Mutating a minibinder against a DinB-like domain-containing protein

Target sequence: MKKLIETSEYAPYYSKYINDVPQGDIIDILAQQNEETICLLQDISENQAHFRYAPEKWTLKEVIGHMADTEQIMGYRLLSIARGEIISLPGFNENEYVRNASFNNQTVKALIQNLSIIRQSTVHLLKSLTSEAWVRKGIANNSEVTVRALAYIIAGHELHHRKIITGRYINSVEFPSS

Starting binder, 73 residues: MRRRRLEDMTDEEFEREARRLRRRVRRLAREHGIDPNTMDGREILYNMLYKDYKEEGEEDLLEALFYEMFFDQ

Predicted structure:
């Protein structure tokens, strides 16, 4: 039985993300998510991928790009803390990242490929960690967090966005049929 | 210490609490120079509010209200 992540290991904000992650080996969960997310997205057309469910909301392309960017940032935090970093790691502004990335100029296939590459890197890193590294604590965005909590946050953030993609984009009555 | 159970709350009560929380969030964001439209900004604001809601035994209410306001990106 996997030990539960203690509430002292993460900021309260992340409770919902972490609690949504199913029971099991977190590395296996992360690898399985990759397959599930590809399956969800693989048949999305370029036209569908430019859909916004409201004028001020991201396109589906921008959501996919944001998922990859966020995992890369959380992966940097995970790497740094696993390697013993003690400085406070910076926050980031995801809206500036989306604005500057021009995700809408990339194909949906390229965005999905990048998301998969980032997840494979995360999984490979986690497989390399000692048991001591998994429980190391550091500081990110002015809050304490452990390496293992970050692994769960990555999983939970992707689950959150899969719910948004399904509920707000794919299942929208305005979502293009093709 | 007074407790409010989320499942006992009417839609009108929930909406009233949501408006109250939105005003508190806006004020805290302004006072501290925090952008509530970013994930990192929402993390900081949530942590500030969490102490108060936990003291009243209302952390489930905070989570529900905050999710309705901010967690659709």
């Amino acid at each position: 039985m996997k030990k539960l992540i203690e509430t002292s290991e993460y900021a309260p904000y992340y409770s919902k993300y972490i609690n949504d992650v199913p029971q099991g080996d977190i590395i296996d969960i992360l690898a399985q998510q990759n397959e599930e997310t590809i399956c969800l997205l693989q048949d999305i057309s370029e036209n569908q991928a430019h859909f916004r469910y409201a004028p001020e909301k991201w396109t589906l392309k921008e959501v996919i790009g944001h998922m990859a960017d966020t995992e890369q940032i959380m992966g940097y935090r995970l790497l740094s803390i696993a390697r013993g970093e003690i400085i406070s790691l910076p926050g980031f502004n995801e809206n500036e990242y989306v604005r500057n990335a021009s995700f809408n100029n990339q194909t949906v296939k390229a965005l999905i490929q990048n998301l998969s590459i980032i997840r494979q890197s995360t999984v490979h890193l986690l497989k390399s960690l000692t048991s001591e590294a998994w429980v190391r604590k550091g500081i990110a965005n002015n809050s304490e967090v452990t390496v293992r909590a970050l692994a769960y946050i990555i999983a939970g953030h992707e689950l959150h966005h899969r719910k948004i993609i399904t509920g707000r984009y794919i299942n929208s009555v305005e979502f293009p049929s093709s | 210490m007074r407790r409010r159970r989320l499942e006992d709350m009417t839609d009108e009560e929930f909406e009233r609490e949501a408006r109250r929380l939105r005003r508190r969030v806006r004020r805290l964001a302004r006072e501290h120079g925090i952008d509530p439209n970013t994930m990192d900004g929402r993390e900081i604001l949530y942590n500030m509010l969490y102490k108060d809601y936990k003291e009243e035994g209302e952390e489930d209410l905070l989570e529900a209200l905050f999710y309705e306001m901010f967690f659709d990106q």

The binder's second helix lies against the target's A11 to Y17 stretch and its loops around F92 and N141. The third helix and tail reach target K16, H160 and R168. All structures and binding outcomes here come from computation, and none is measured. Mutated positions always belong to the binder.

1. In what direction, if any, does D40->S/I44->L/Y46->M move predicted binding? In the second helix, D40 forms a salt bridge with target R77 and hydrogen bonds to F92 and N141, I44 touches target N141, and Y46 covers target P12 and Y13. Upward, so this becomes the best design so far. S40 gives up the salt bridge but still bonds to the F92 backbone and N141, while L44 and M46 keep their predecessors' partners. A small serine and flexible methionine may fit more easily, though no mutation is isolated.

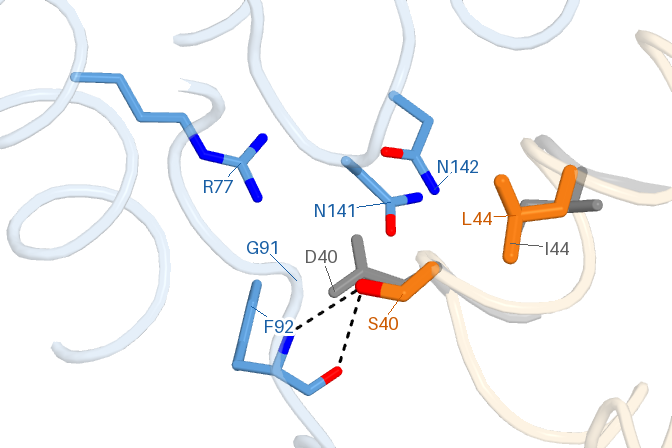
D40->S and I44->L near target R77, F92 and N141, with old side chains gray, new ones orange and target residues blue. Throughout, dashed lines are the polar contacts of just the one model drawn; the description keeps to bonds found in a majority of the models.

2. Would you expect M39->Y/R42->I to make a stronger or weaker binder? Early in the second helix, M39 nestles against target Y13, E94 and H157, while R42 hydrogen bonds to target Y13 and pairs with E94. Weaker, in the prediction. Y39 finds hydrogen bonds to target H66 and H161, but I42 only rests on Y13. Losing arginine's polar contacts may outweigh that gain.

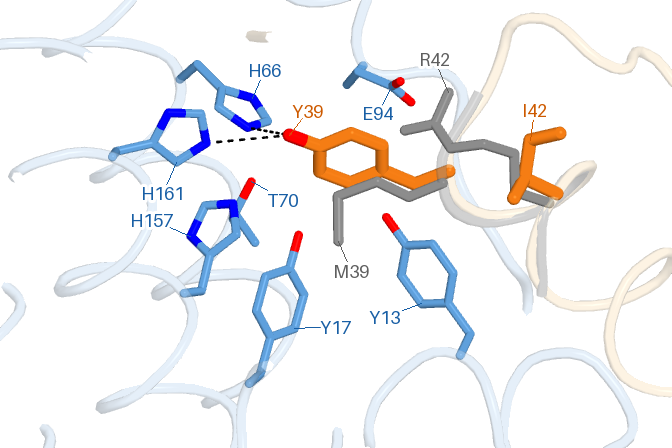
M39->Y and R42->I with target Y13, H66, E94 and H161.

3. Would ordering M46->Y/Y50->A give a better binder? Both residues lie on target P12, and M46 also meets Y13. No, the prediction is a far worse one. The replacements keep those partners, but binder M39 slips off target E94 and H157. Alanine probably covers proline less well than an aromatic ring, although restoring tyrosine at 46 may also contribute.

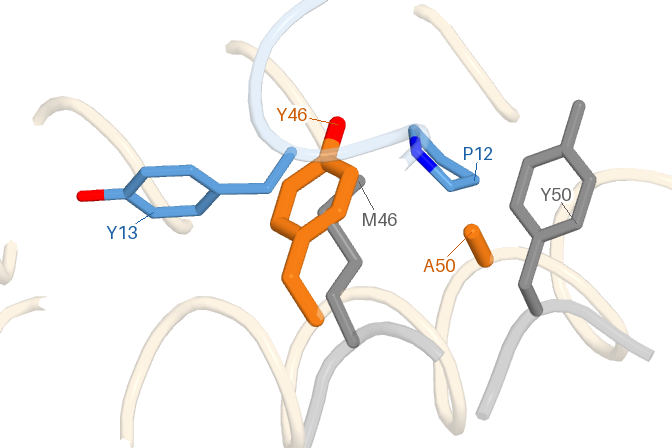
M46->Y and Y50->A with target P12 and Y13.

4. How does E43->K/M46->A/F71->L affect binding strength? E43, midway along the second helix, sits against target A11 and Y13 and hydrogen bonds to Y14 and N141. M46 covers target P12 and Y13, and the tail's F71 meets target Y13, K16, Y17 and H160. Predicted strength falls sharply, and the binder has no reliable placement. Lysine cannot accept hydrogen bonds as glutamate does, and the other mutations shrink nonpolar side chains, so any could matter.

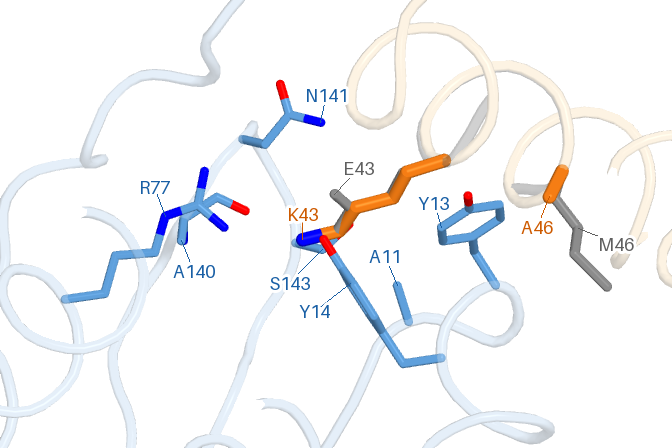
E43->K and M46->A laid onto the earlier design's pose, near target Y13, Y14 and N141.

5. Which way, if any, does M39->F/L44->Y/Q73->R move binding? M39 touches target Y13, E94 and H157, L44 leans on target N141, and the backbone of terminal Q73 bonds to target Y53. Steeply downward, the model says. F39 settles among target Y13, Y14, Y17 and F92, but Y44 has no lasting contact and R73 only grazes target K57. The larger rings may fit poorly, or arginine may be unwelcome beside lysine.

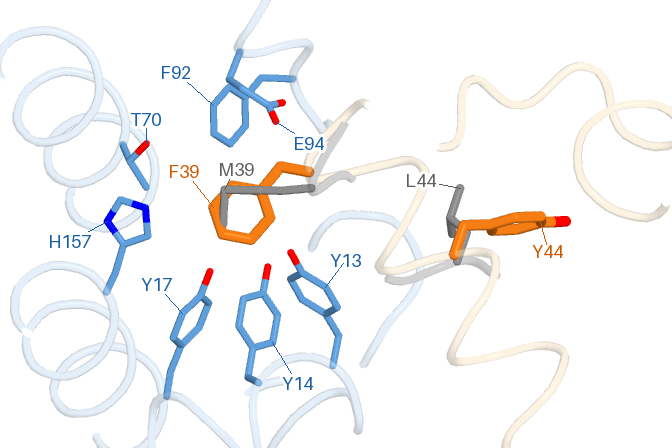
M39->F and L44->Y with target Y13, Y14, Y17 and F92.

6. Is N37->D/T38->H a stronger or weaker binder? In the loop before the second helix, N37 makes a backbone hydrogen bond to target N95, and T38 rests on target N93. Much weaker, as computed. These contacts survive and H38 adds a bond to the target F92 backbone, yet binder M39 loses its packing on target E94 and H157. The altered loop may shift the helix's start.

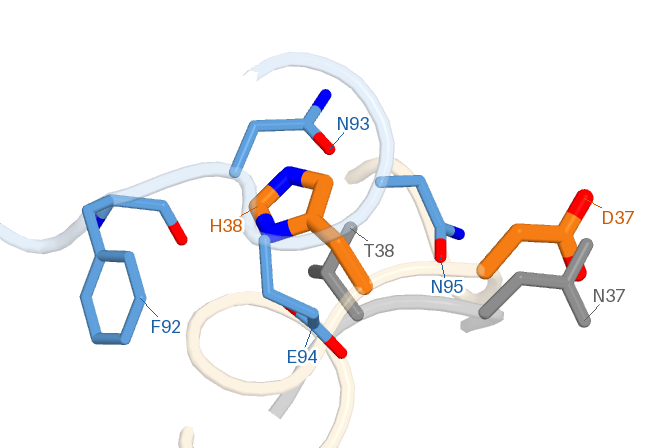
N37->D and T38->H with target F92, N93 and N95.

7. Would D35->I/M39->H/F71->L be a better binder to order? Loop residue D35 brushes target N93, M39 meets target Y13, E94 and H157, and F71 lies against target Y13, K16, Y17 and H160. No, it is predicted to be far worse. Neither I35 nor L71 holds a contact, and H39 moves toward target Y14 and F92. As with tyrosine and phenylalanine, a rigid ring at 39 may suit this hollow less than methionine.

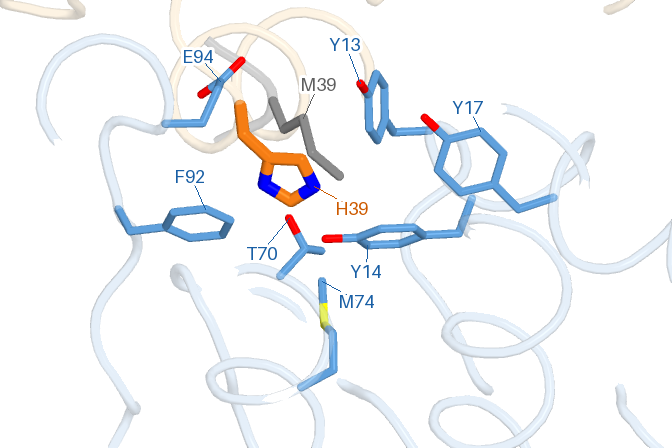
M39->H with target Y13, Y14, F92 and E94.

8. What does I34->L/E63->Y do to binding strength? Loop residue I34 has no persistent target contact, and E63, in the third helix, only skims target S15. Predicted strength increases, and this becomes the best design so far. Y63 lies on target P12 and S15, binder F66 now reaches target Y13, and Q73 meets target W58. A ring covering proline is the likely gain, although L34, still out of contact, could help indirectly.

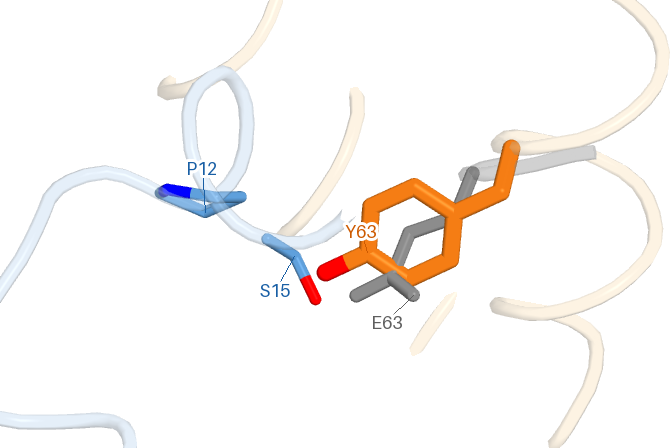
E63->Y with target P12 and S15.

9. Where does E43->K/Y63->E take binding? E43 hydrogen bonds to target Y14, N141 and S143, and Y63 covers target P12 and S15. Far downward in the model, which finds no convincing pose. Earlier designs docked with glutamate at 63, so suspicion falls on lysine, whose positive amine probably cannot satisfy the hydroxyls and amide around position 43.

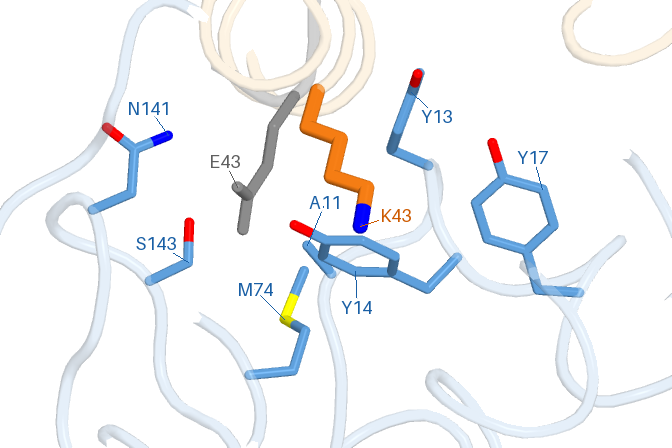
E43->K laid onto the earlier design's pose, near target Y14, N141 and S143.

10. Would you call R42->H/Y63->R/Y67->F stronger or weaker? R42 bonds to target Y13 and E94, Y63 covers target P12 and S15, and Y67, also in the third helix, hydrogen bonds to the target K16 backbone. Weaker, by prediction. H42 merely touches Y13, R63 hardly reaches S15, and F67 still meets K16 but lacks the bonding hydroxyl. Each gives something up, so the cost may be shared.

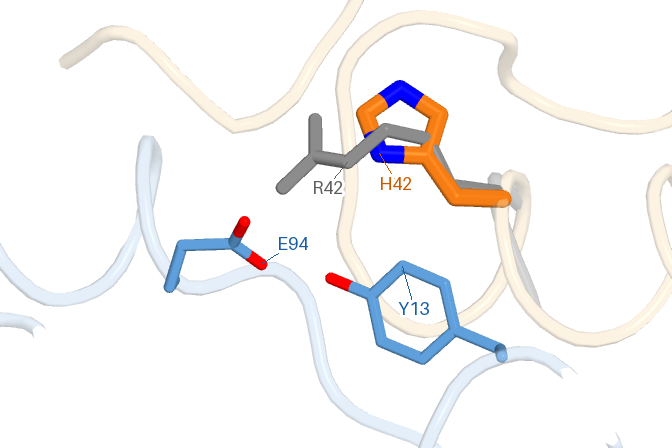
R42->H with target Y13 and E94.

11. Does ordering R42->H/F71->L/D72->E get you a better binder? R42 bonds to target Y13 and E94, F71 contacts target Y13, Y17 and H160, and the tail's D72 forms salt bridges with target K57 and R168. No, a worse one is expected. H42 again lacks arginine's polar contacts, while L71 and E72 only brush the target. Glutamate keeps the charge but loses the salt bridges, suggesting that length matters.

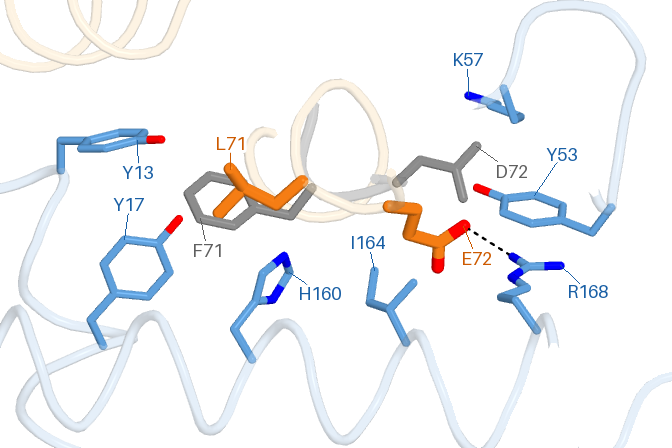
F71->L and D72->E with target Y13, K57, H160 and R168.

12. What is the impact of F66->A/F71->L on binding strength? F66, in the third helix, touches target Y13, and F71 meets target Y13, Y17 and H160. Predicted strength is about the same, and the mutations are not kept. A66 loses contact, but L71 fits against target Y13, K16 and Y17, with a backbone bond to H160. Neither ring seems essential, so F71->L alone probably does not explain the earlier declines.

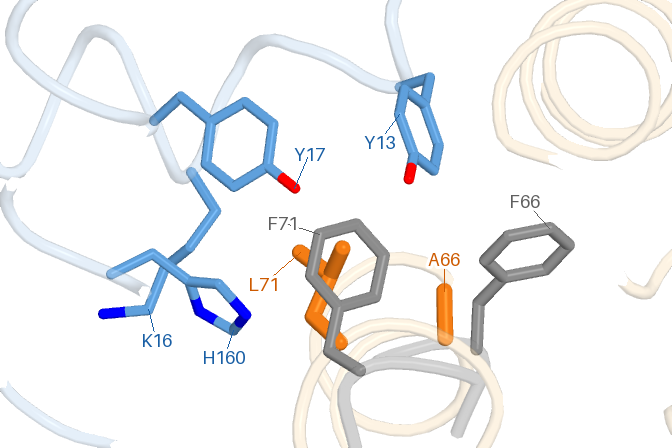
F66->A and F71->L with target Y13, K16, Y17 and H160.

13. In what direction, if any, does N37->H/S40->F/E43->K shift binding? N37 bonds through its backbone to target N95, S40 bonds to target F92 and N141, and E43 to target Y14, N141 and S143. Sharply downward, as modelled, with no dependable pose. Every lysine variant at 43 has ended this way, though here phenylalanine may also crowd the space between the target loops.

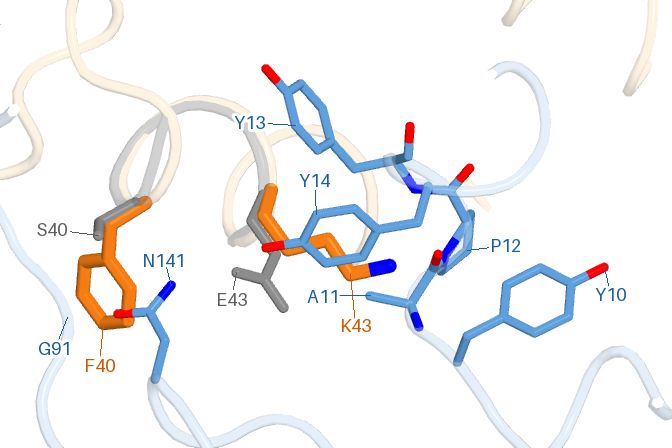
S40->F and E43->K laid onto the earlier design's pose, near target Y14, G91 and N141.

14. Does E43->Q/M46->F/D72->L leave a stronger or weaker binder? E43 bonds to target Y14, N141 and S143, M46 covers target P12 and Y13, and D72 pairs with target K57 and R168. A much weaker one is predicted. Q43 retains the hydrogen bonds and F46 the packing, but L72 cannot form salt bridges. That is the most visible loss, though removing the charge at 43 or stiffening 46 may count too.

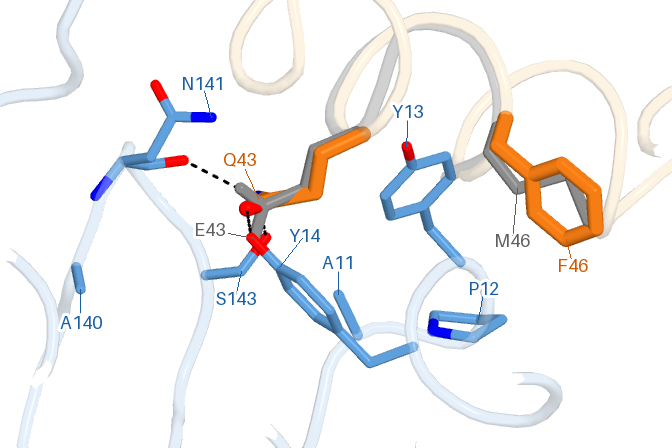
E43->Q and M46->F with target P12, Y13, Y14, N141 and S143.

15. Would an order for M46->N/Y50->N/Q73->R deliver a better binder? M46 and Y50 cover target P12, M46 also touches target Y13, and Q73 rests on target W58. No, the forecast is far worse, and the binder's position is uncertain. Polar asparagines probably cover this nonpolar patch poorly, and R73 puts positive charge near target K57.

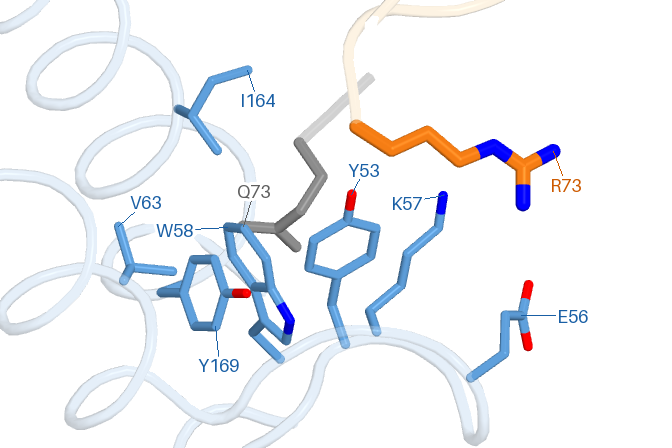
Q73->R laid onto the earlier design's pose, near target Y53, K57 and W58.

The best design overall comes from trial 8 and carries I34->L/D40->S/I44->L/Y46->M/E63->Y. It is predicted to bind far better than the start, with a confidently modelled interface.

Final binder: MRRRRLEDMTDEEFEREARRLRRRVRRLAREHGLDPNTMSGRELLMNMLYKDYKEEGEEDLLYALFYEMFFDQ

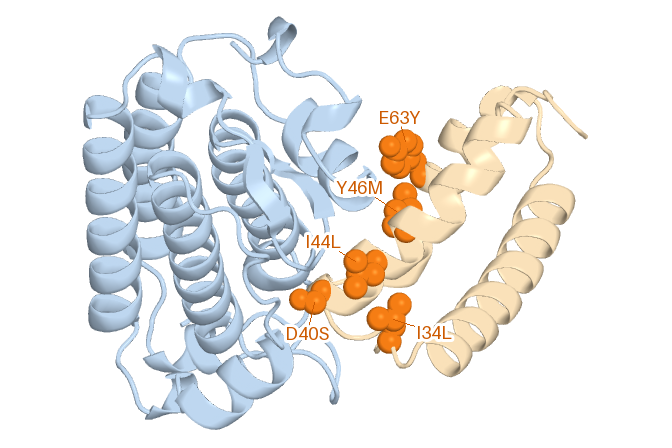
The whole final complex, with the target pale blue, the binder pale orange and side chains that differ from the start as orange spheres.

What does this target want? Since mutations were always combined, preferences at single positions are inferences. The predictions favor nonpolar cover over target P12 and Y13, from methionine at binder position 46 and tyrosines at 50 and 63. They favor glutamate at 43 to hydrogen bond with target Y14, N141 and S143, arginine at 42 to reach target Y13 and E94, and aspartate at 72 facing target K57 and R168. Flexible methionine at 39, small serine at 40 and leucine at 44 suit the region beside the target's loops, while 66 and 71 appear to tolerate smaller nonpolar side chains.

The predictions argue most consistently against lysine at 43. They also disfavor rings at 39, small or polar replacements at 46 and 50, arginine at 73, and changing the N37 and T38 pair.